The target was the protein component of ribonuclease P from Thermodesulfobium. Its site was a mostly helical surface with hydrophobic and charged side chains, and the binder was a nanobody. No experimental measurements were involved: all structures and binding effects were computed.

Target sequence: MIHKSALISNSKEILRVFNSKKREGHYVNIFYRPSLYSRVCVIVSKKVSKSSVKRNYMKRFIKSFFIMDFLYNTDRRNFFDIIILVKKPFCKTNKGEVYQELKRLCKDL

Starting nanobody: DVQLQESGGGLVQAGGSLRLSCAASGSFDDMLQTGWWRQAPGKEREFVARIITPDLILLADSVKGRFTISIDSAENTLALQMNRLKPEDTAVYYCFAFYDSLYWGQGTQVTVSS

The predicted pose of the binder on its target:
Amino acid sequence: MIHKSALISNSKEILRVFNSKKREGHYVNIFYRPSLYSRVCVIVSKKVSKSSVKRNYMKRFIKSFFIMDFLYNTDRRNFFDIIILVKKPFCKTNKGEVYQELKRLCKDL
Amino acid sequence: DVQLQESGGGLVQAGGSLRLSCAASGSFDDMLQTGWWRQAPGKEREFVARIITPDLILLADSVKGRFTISIDSAENTLALQMNRLKPEDTAVYYCFAFYDSLYWGQGTQVTVSS
């Protein structure tokens, strides 16, 4: 039995991942650390968008990537605690670019 | 909660075609991802096709060139056109959608006879 997505649950674990490996993109940075099971923390600050509706949209979209391409991807052999930090706002019209960036940043993970 | 219902499954001869449809209680245009999985007896479930944007569609290698996925916005249905079907395409096909979480339909059986 395989469970749905897991969230990184405490500040010590989040800080450990921030101090691990990093890959930088235009819209997002990812930070990652090997783990027995994949977990995610998605961060969208008010500096990126003051609108809670827009921040929640971006968080949900990033979570959809994690669930579909990490948790439910049967081809994966390695698992990570991963932080996905949004640096630049995106919306429905350019989310495809963000998805492709996430796939690129996560290549060979 | 998003409710999904598949239709269009059945028995077809190898080389034939089928079109699966999926109806949803929410708008497919508002889904963050939507698509199809399938599961054959004794095998793991595998992704078949998914739409992330109208311009970003992902297809399993085993179905590229044979299957086409689309959304009909006017009818609010997700479709999977399956051409040149092979016995190995025999499976239960599940519609899925990601809105605030991942939702699944009940599945529709596709059986391809040799």
């Amino acid at each position: 039995m395989i469970h749905k997505s897991a969230l990184i649950s405490n500040s010590k674990e989040i800080l450990r991942v921030f101090n691990s490996k990093k890959r930088e993109g235009h819209y997002v940075n990812i930070f990652y650390r090997p783990s027995l099971y994949s977990r995610v923390c998605v961060i969208v600050s008010k500096k990126v968008s003051k609108s809670s509706v827009k921040r929640n949209y971006m968080k949900r979209f990033i979570k959809s990537f994690f669930i579909m391409d990490f948790l439910y991807n049967t081809d994966r052999r390695n698992f990570f605690d991963i932080i996905i930090l949004v640096k630049k706002p995106f919306c429905k019209t350019n989310k495809g670019e963000v998805y492709q960036e996430l796939k690129r940043l996560c290549k060979d993970l | 909660d998003v409710q999904l219902q598949e239709s269009g499954g059945g028995l077809v001869q190898a080389g034939g075609s089928l079109r699966l449809s999926c109806a949803a209680s929410g708008s497919f245009d508002d889904m963050l991802q939507t698509g199809w999985w399938r599961q054959a007896p004794g095998k793991e479930r595998e992704f078949v096709a998914r739409i992330i944007t109208p311009d970003l569609i992902l297809l399993a290698d085993s179905v590229k060139g044979r299957f086409t996925i689309s959304i009909d916005s006017a009818e609010n249905t997700l479709a999977l056109q399956m051409n040149r079907l092979k016995p190995e395409d025999t499976a239960v096909y599940y519609c899925f959608a990601f809105y605030d979480s991942l939702y699944w339909g009940q599945g529709t059986q596709v059986t391809v006879s040799s």

Numbering is sequential along each chain, with no antibody scheme. The site included target R60, F61, S64, I67, M68, Y72, K95 and Y99. Edited residues belong to the binder, and their contact partners to the target. Each variant was built on and compared with the running best, and its edits were kept only where stated.

## Variant 1

In I52→S/F98→Q/D100→N, the original CDR2 isoleucine rested on target F61 and Y99, while in CDR3 F98 lay against S64 and I67 and D100 grazed R60. The variant ranked far lower. No reliable pose emerged, possibly because two hydrophobic contact residues had become polar.

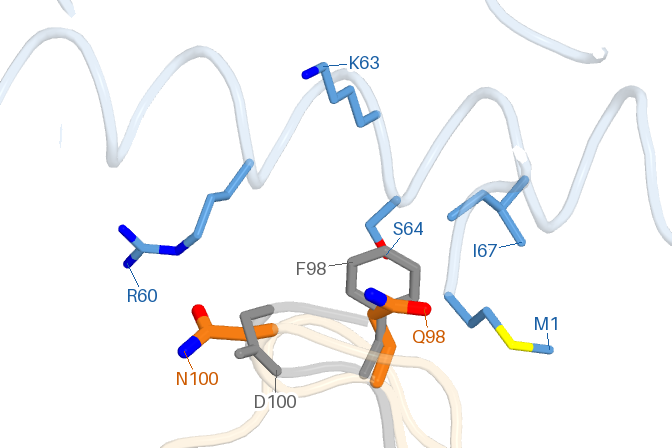
F98→Q and D100→N near target R60, S64 and I67, with old side chains gray, new ones orange and target residues blue. Each close-up shows one of several predicted models, with close polar atoms joined by dashes; the text goes by what most predictions agree on, which may be fewer bonds.

## Variant 2

I52→D alone replaced the isoleucine lying against target F61 and Y99. Predicted binding was much weaker. The aspartate formed a salt bridge with K103, but the pose shifted and binder L32 left Y57 and R60. An ion pair apparently could not replace nonpolar packing on the aromatic rings.

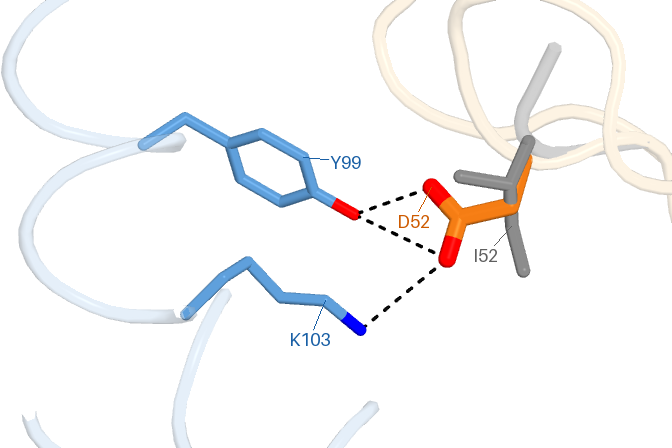
I52→D with target Y99 and K103, the old binder superimposed on the new pose.

## Variant 3

T53→P changed a CDR2 residue that leaned on target K95. This design ranked higher and became the running best. The proline backbone hydrogen-bonded to K95, while binder I52 gained contact with K95, L58 with Y99 and L32 with S64, although framework F47 left M68 and Y72. Proline may have held the loop in a favorable shape.

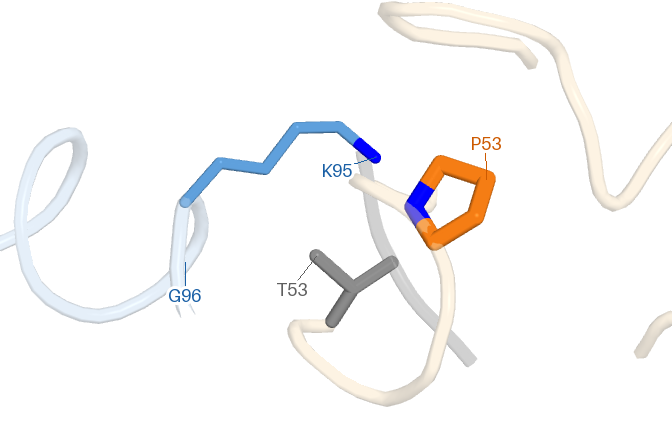
T53→P beside target K95 and G96.

## Variant 4

L32→F/F98→L/L102→F exchanged three hydrophobic residues. CDR1 L32 had touched Y57, R60, F61 and S64; in CDR3, F98 had covered S64, I67 and M68, and L102 had met M68 and Y72. The modelled interaction got stronger, and all three edits were kept. Each position retained its partners, with F32 adding M1 and F102 adding I67. The new rings plausibly covered more nonpolar surface, but no edit could be credited alone.

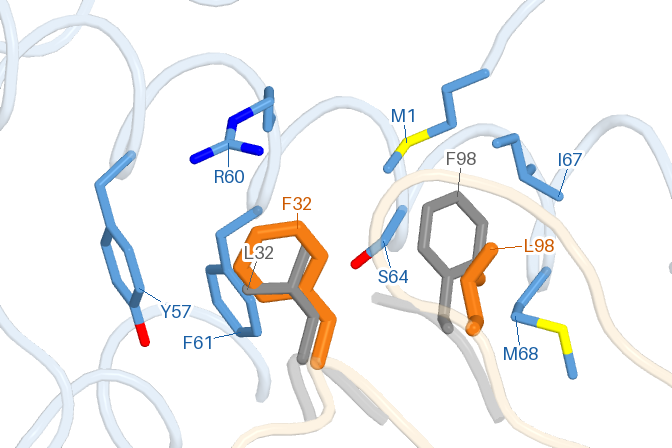
L32→F and F98→L against target Y57, F61, I67 and M68.

## Variant 5

D29→T/F32→R altered CDR1, where D29 brushed K92 and F32 contacted M1, Y57, R60, F61 and S64. The result was expected to be a much weaker binder. It could not be placed confidently; arginine probably suited neither the aromatic patch nor the positive charge of target R60.

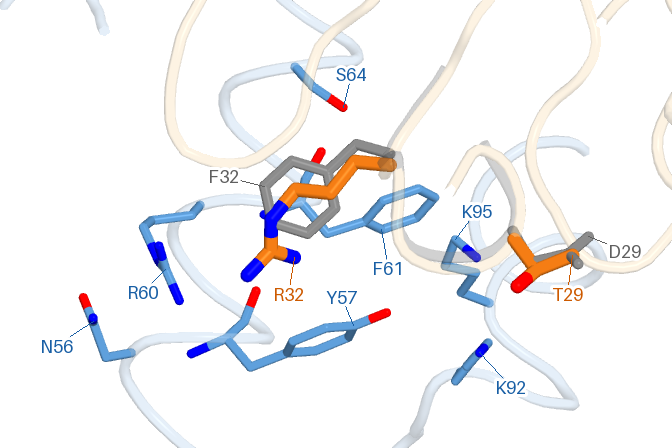
F32→R and D29→T, overlaid on the earlier pose, near target Y57, R60, F61 and K92.

## Variant 6

R50→N/L98→I replaced a CDR2 arginine that touched target M68, paired with D69 and hydrogen-bonded to Y99, albeit near the like charge of K103. L98 had rested on S64, I67 and M68. Predicted binding was weaker. N50 only grazed the target and I98 missed I67, so either lost polar bonds or poorer packing could have been responsible.

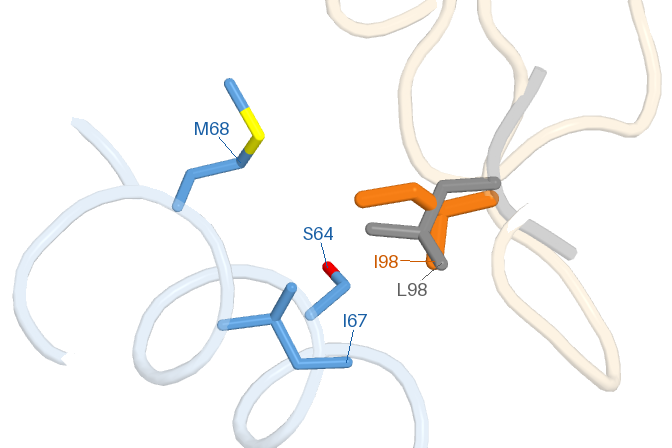
L98→I with target S64, I67 and M68.

## Variant 7

D55→T changed a CDR2 residue with no steady target contact. The ranking was essentially unchanged. Threonine found no partner either, consistent with a position outside the interface.

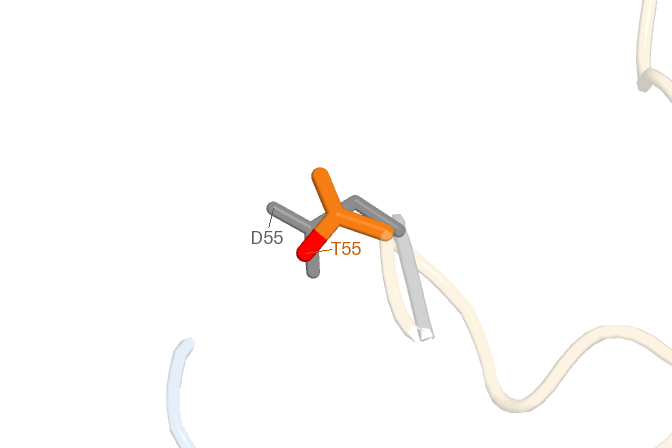
D55→T, with no target residue close enough to draw.

## Variant 8

F32→W/L98→W enlarged the side chains lying on the patch around target F61 and on S64, I67 and M68, respectively. The variant was predicted to bind far more weakly. W98 kept its partners, but W32 lost M1 and S64, and binder F102 lost I67 and Y72. The bulky indoles may have prevented close seating.

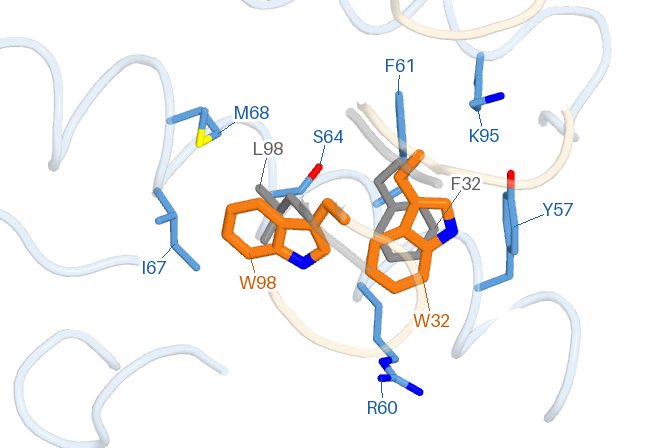
F32→W and L98→W against target Y57, F61, I67 and M68.

## Variant 9

Before D29→G/F32→L/D100→K, D29 had lightly touched K92, F32 had covered the F61 patch and M1, and D100 had grazed M1. The modelled interaction became much weaker. K100 made a backbone hydrogen bond to M1, but G29 had no steady partner, L32 lost M1 and binder Q33 lost its hold on target Y99. Loosening of CDR1 was a plausible cause.

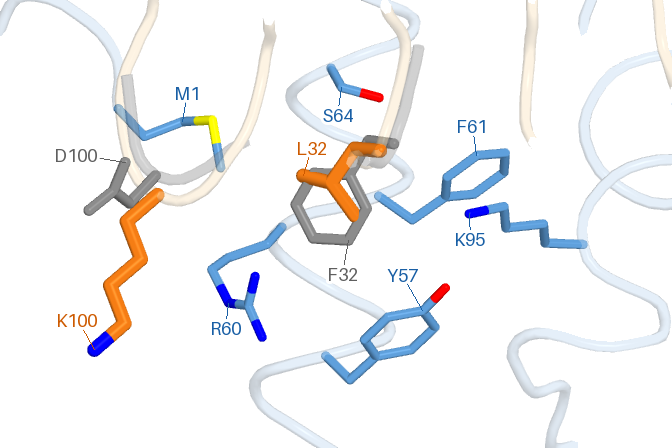
F32→L and D100→K near target M1, Y57, R60 and F61.

## Variant 10

P53→D/L98→E/D100→S replaced the proline bonded to K95, the leucine on S64, I67 and M68, and the aspartate beside M1. It ranked far lower. No dependable pose was found; a carboxylate facing I67 and M68 was probably costly, as losing the proline may also have been.

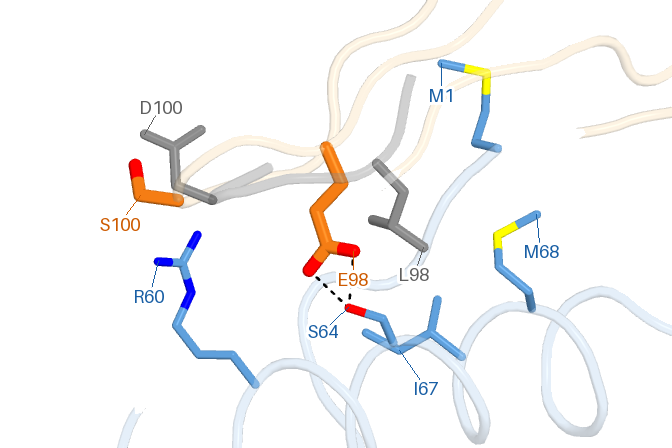
L98→E and D100→S with target M1, R60, I67 and M68.

## Variant 11

D30→G/L98→W changed a CDR1 aspartate that paired with K92 and the leucine on S64, I67 and M68. Predicted binding was far weaker. The salt bridge vanished, and although W98 kept its partners, binder W37 left M68 and Y72, and F102 left I67. Both variants containing W98 thus disturbed F102, suggesting crowding, though neither isolated that edit.

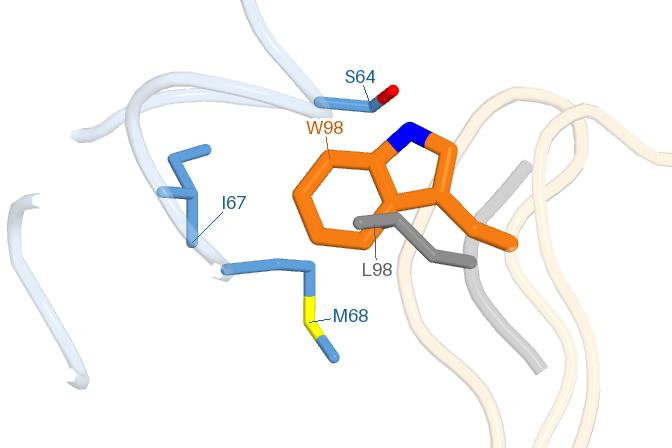
L98→W beside target S64, I67 and M68.

## Variant 12

D100→W replaced a CDR3 residue that only skimmed target M1. Predicted binding stayed about the same. Tryptophan lay against R60, a contact that apparently brought little net benefit.

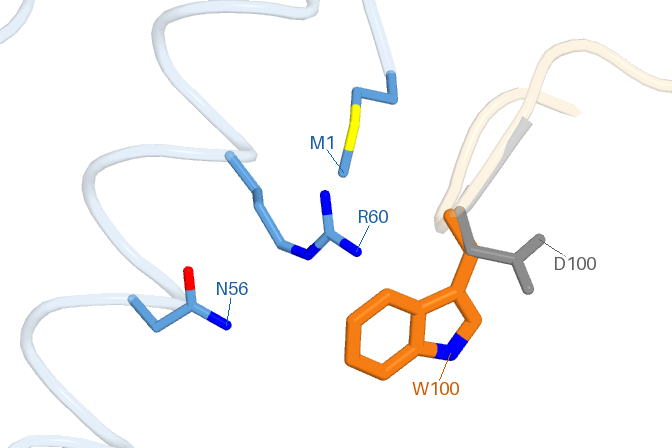
D100→W near target M1, N56 and R60.

## Variant 13

D30→E/D100→S altered the aspartates that paired with K92 and grazed M1, respectively. The variant ranked about level with the running best. E30 preserved the salt bridge and also leaned on K92, while S100 brushed M1 and R60. Either acid seemed adequate at position 30.

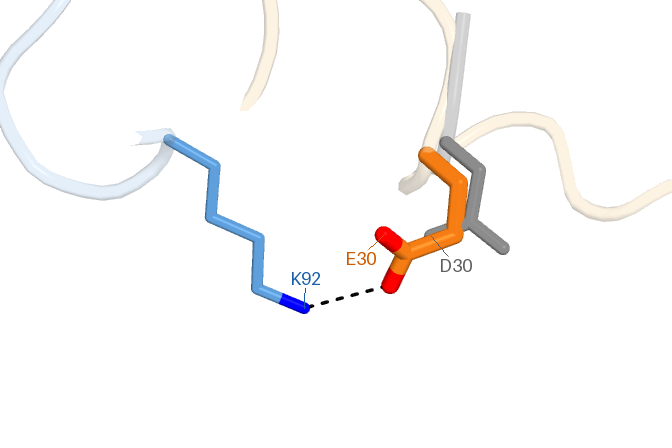
D30→E with target K92.

## Variant 14

D100→L put an aliphatic side chain where aspartate had lightly touched M1. The modelled interaction was largely unchanged. Leucine rested on R60 and binder P54 met T93, but side-chain identity at position 100 again appeared to matter little.

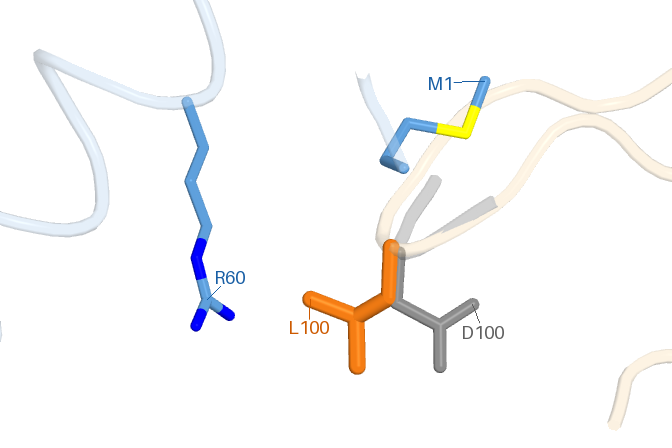
D100→L near target M1 and R60.

## Variant 15

R50→S/I52→Y changed the arginine engaging target M68, D69 and Y99 and the isoleucine against F61, K95 and Y99. This design was expected to be a far weaker binder. Its pose was uncertain; serine was presumably too short to reach D69, and tyrosine may have been too large for its space.

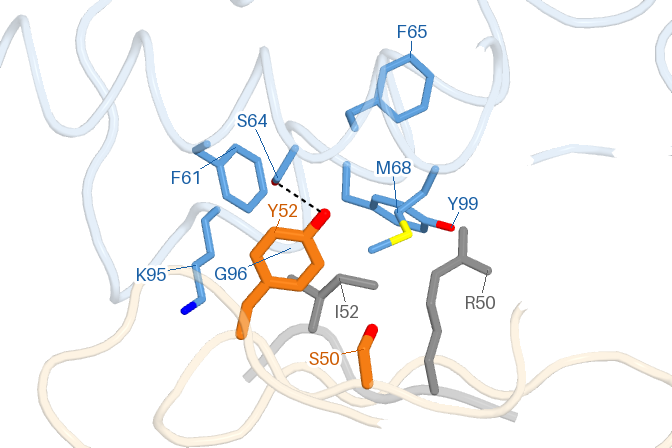
I52→Y and R50→S among target F61, M68, K95 and Y99.

## Variant 16

F32→L/P53→T restored two starting residues, replacing the ring on the F61 patch and the proline bonded to K95. It ranked much lower. L32 missed Y57 and F61, T53 touched K95 without the hydrogen bond, and binder D30 lost its salt bridge to K92. This supported the value of F32 and P53 as a pair without separating them.

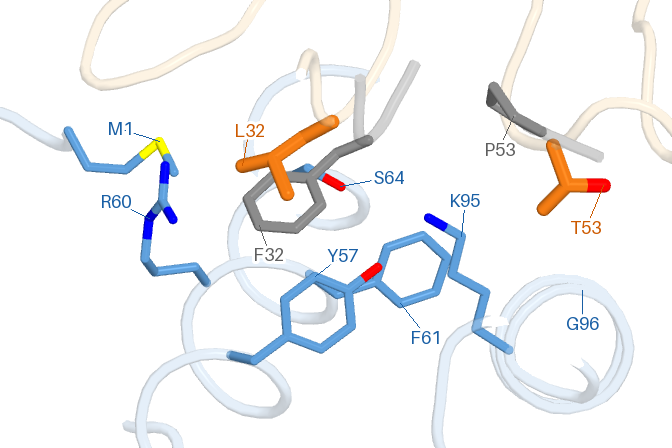
F32→L and P53→T with target Y57, F61, K95 and G96.

## Variant 17

In T34→V/Y99→L, the original CDR1 threonine had no steady target contact, and the binder's CDR3 tyrosine only grazed M1. The variant was predicted to bind more tightly and became the running best. V34 had no steady partner and L99 merely brushed S64, so their own contacts did not explain the gain. However, binder D100 and S101 now hydrogen-bonded to the M1 backbone and D100 paired with R60, while framework W37 left M68 and Y72. One or both edits may have repositioned CDR3.

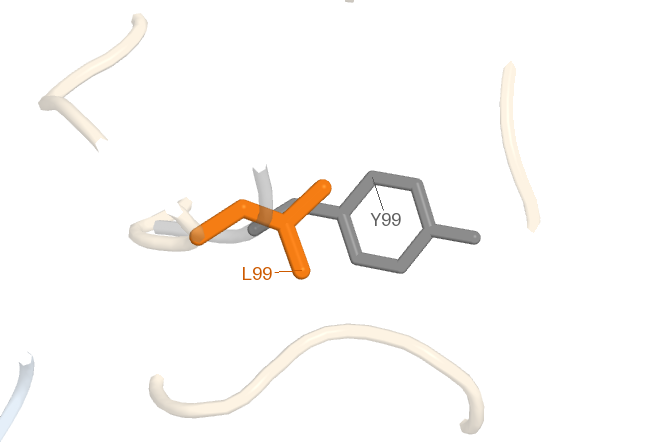
Binder Y99→L, with no target residue near enough to show.

## Variant 18

L58→G/L99→R replaced a CDR2 leucine resting on target Y99 and the CDR3 leucine brushing S64. Predicted binding was much weaker. G58 had no steady contact, R99 sat near the like charge of R60, and binder R50 lost its bonds to target D69 and Y99. Lost packing and repulsion could both have contributed.

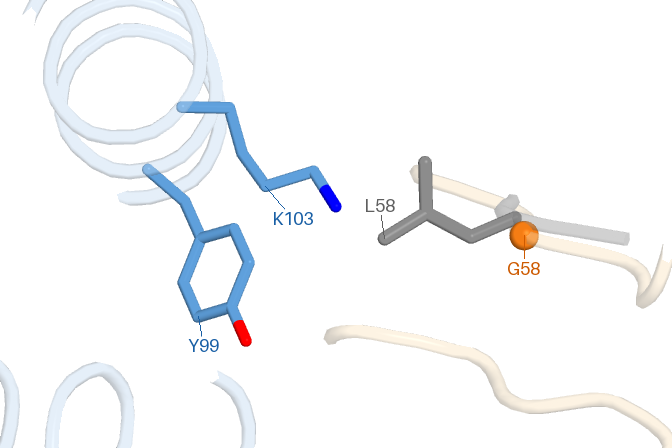
L58→G near target Y99 and K103.

## The resulting design

Variant 17 was the best overall, carrying L32→F/T34→V/T53→P/F98→L/Y99→L/L102→F. It ranked far higher than the start, and its interface was predicted with confidence.

Final sequence: DVQLQESGGGLVQAGGSLRLSCAASGSFDDMFQVGWWRQAPGKEREFVARIIPPDLILLADSVKGRFTISIDSAENTLALQMNRLKPEDTAVYYCFALLDSFYWGQGTQVTVSS

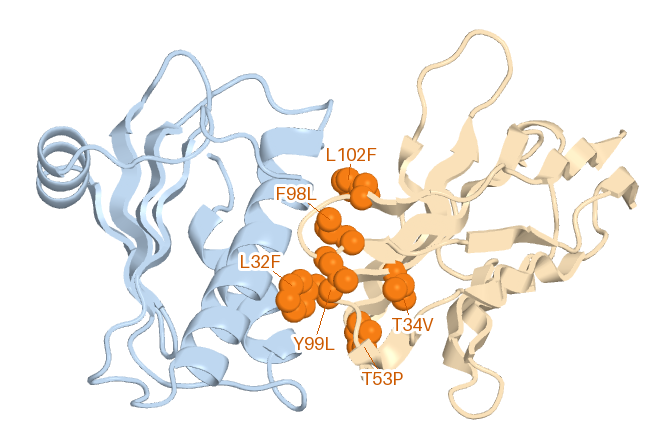
The final complex, with the target pale blue, the binder pale orange and side chains differing from the start as orange spheres.

The predictions favored hydrophobic side chains of matched size: binder F32 on target Y57 and F61, L98 and F102 on target I67 and M68, and I52, L56 and L58 around target Y99. Polar contacts completed the interface, with binder Q33 bonding to target S64 and Y99, R50 to target D69 and Y99, and an acid at position 30 to target K92. Loop shape also seemed to matter, favoring P53 and the V34/L99 pair. Binder positions 55 and 100 tolerated substitution, although 100 was tested only before it paired with R60.

The predictions disfavored aspartate at binder position 52. On the less direct evidence of combined edits, they also argued against polar or charged residues or tryptophan at 32 and 98, shortening R50, glycine at 30 or 58, and a positive charge beside target R60.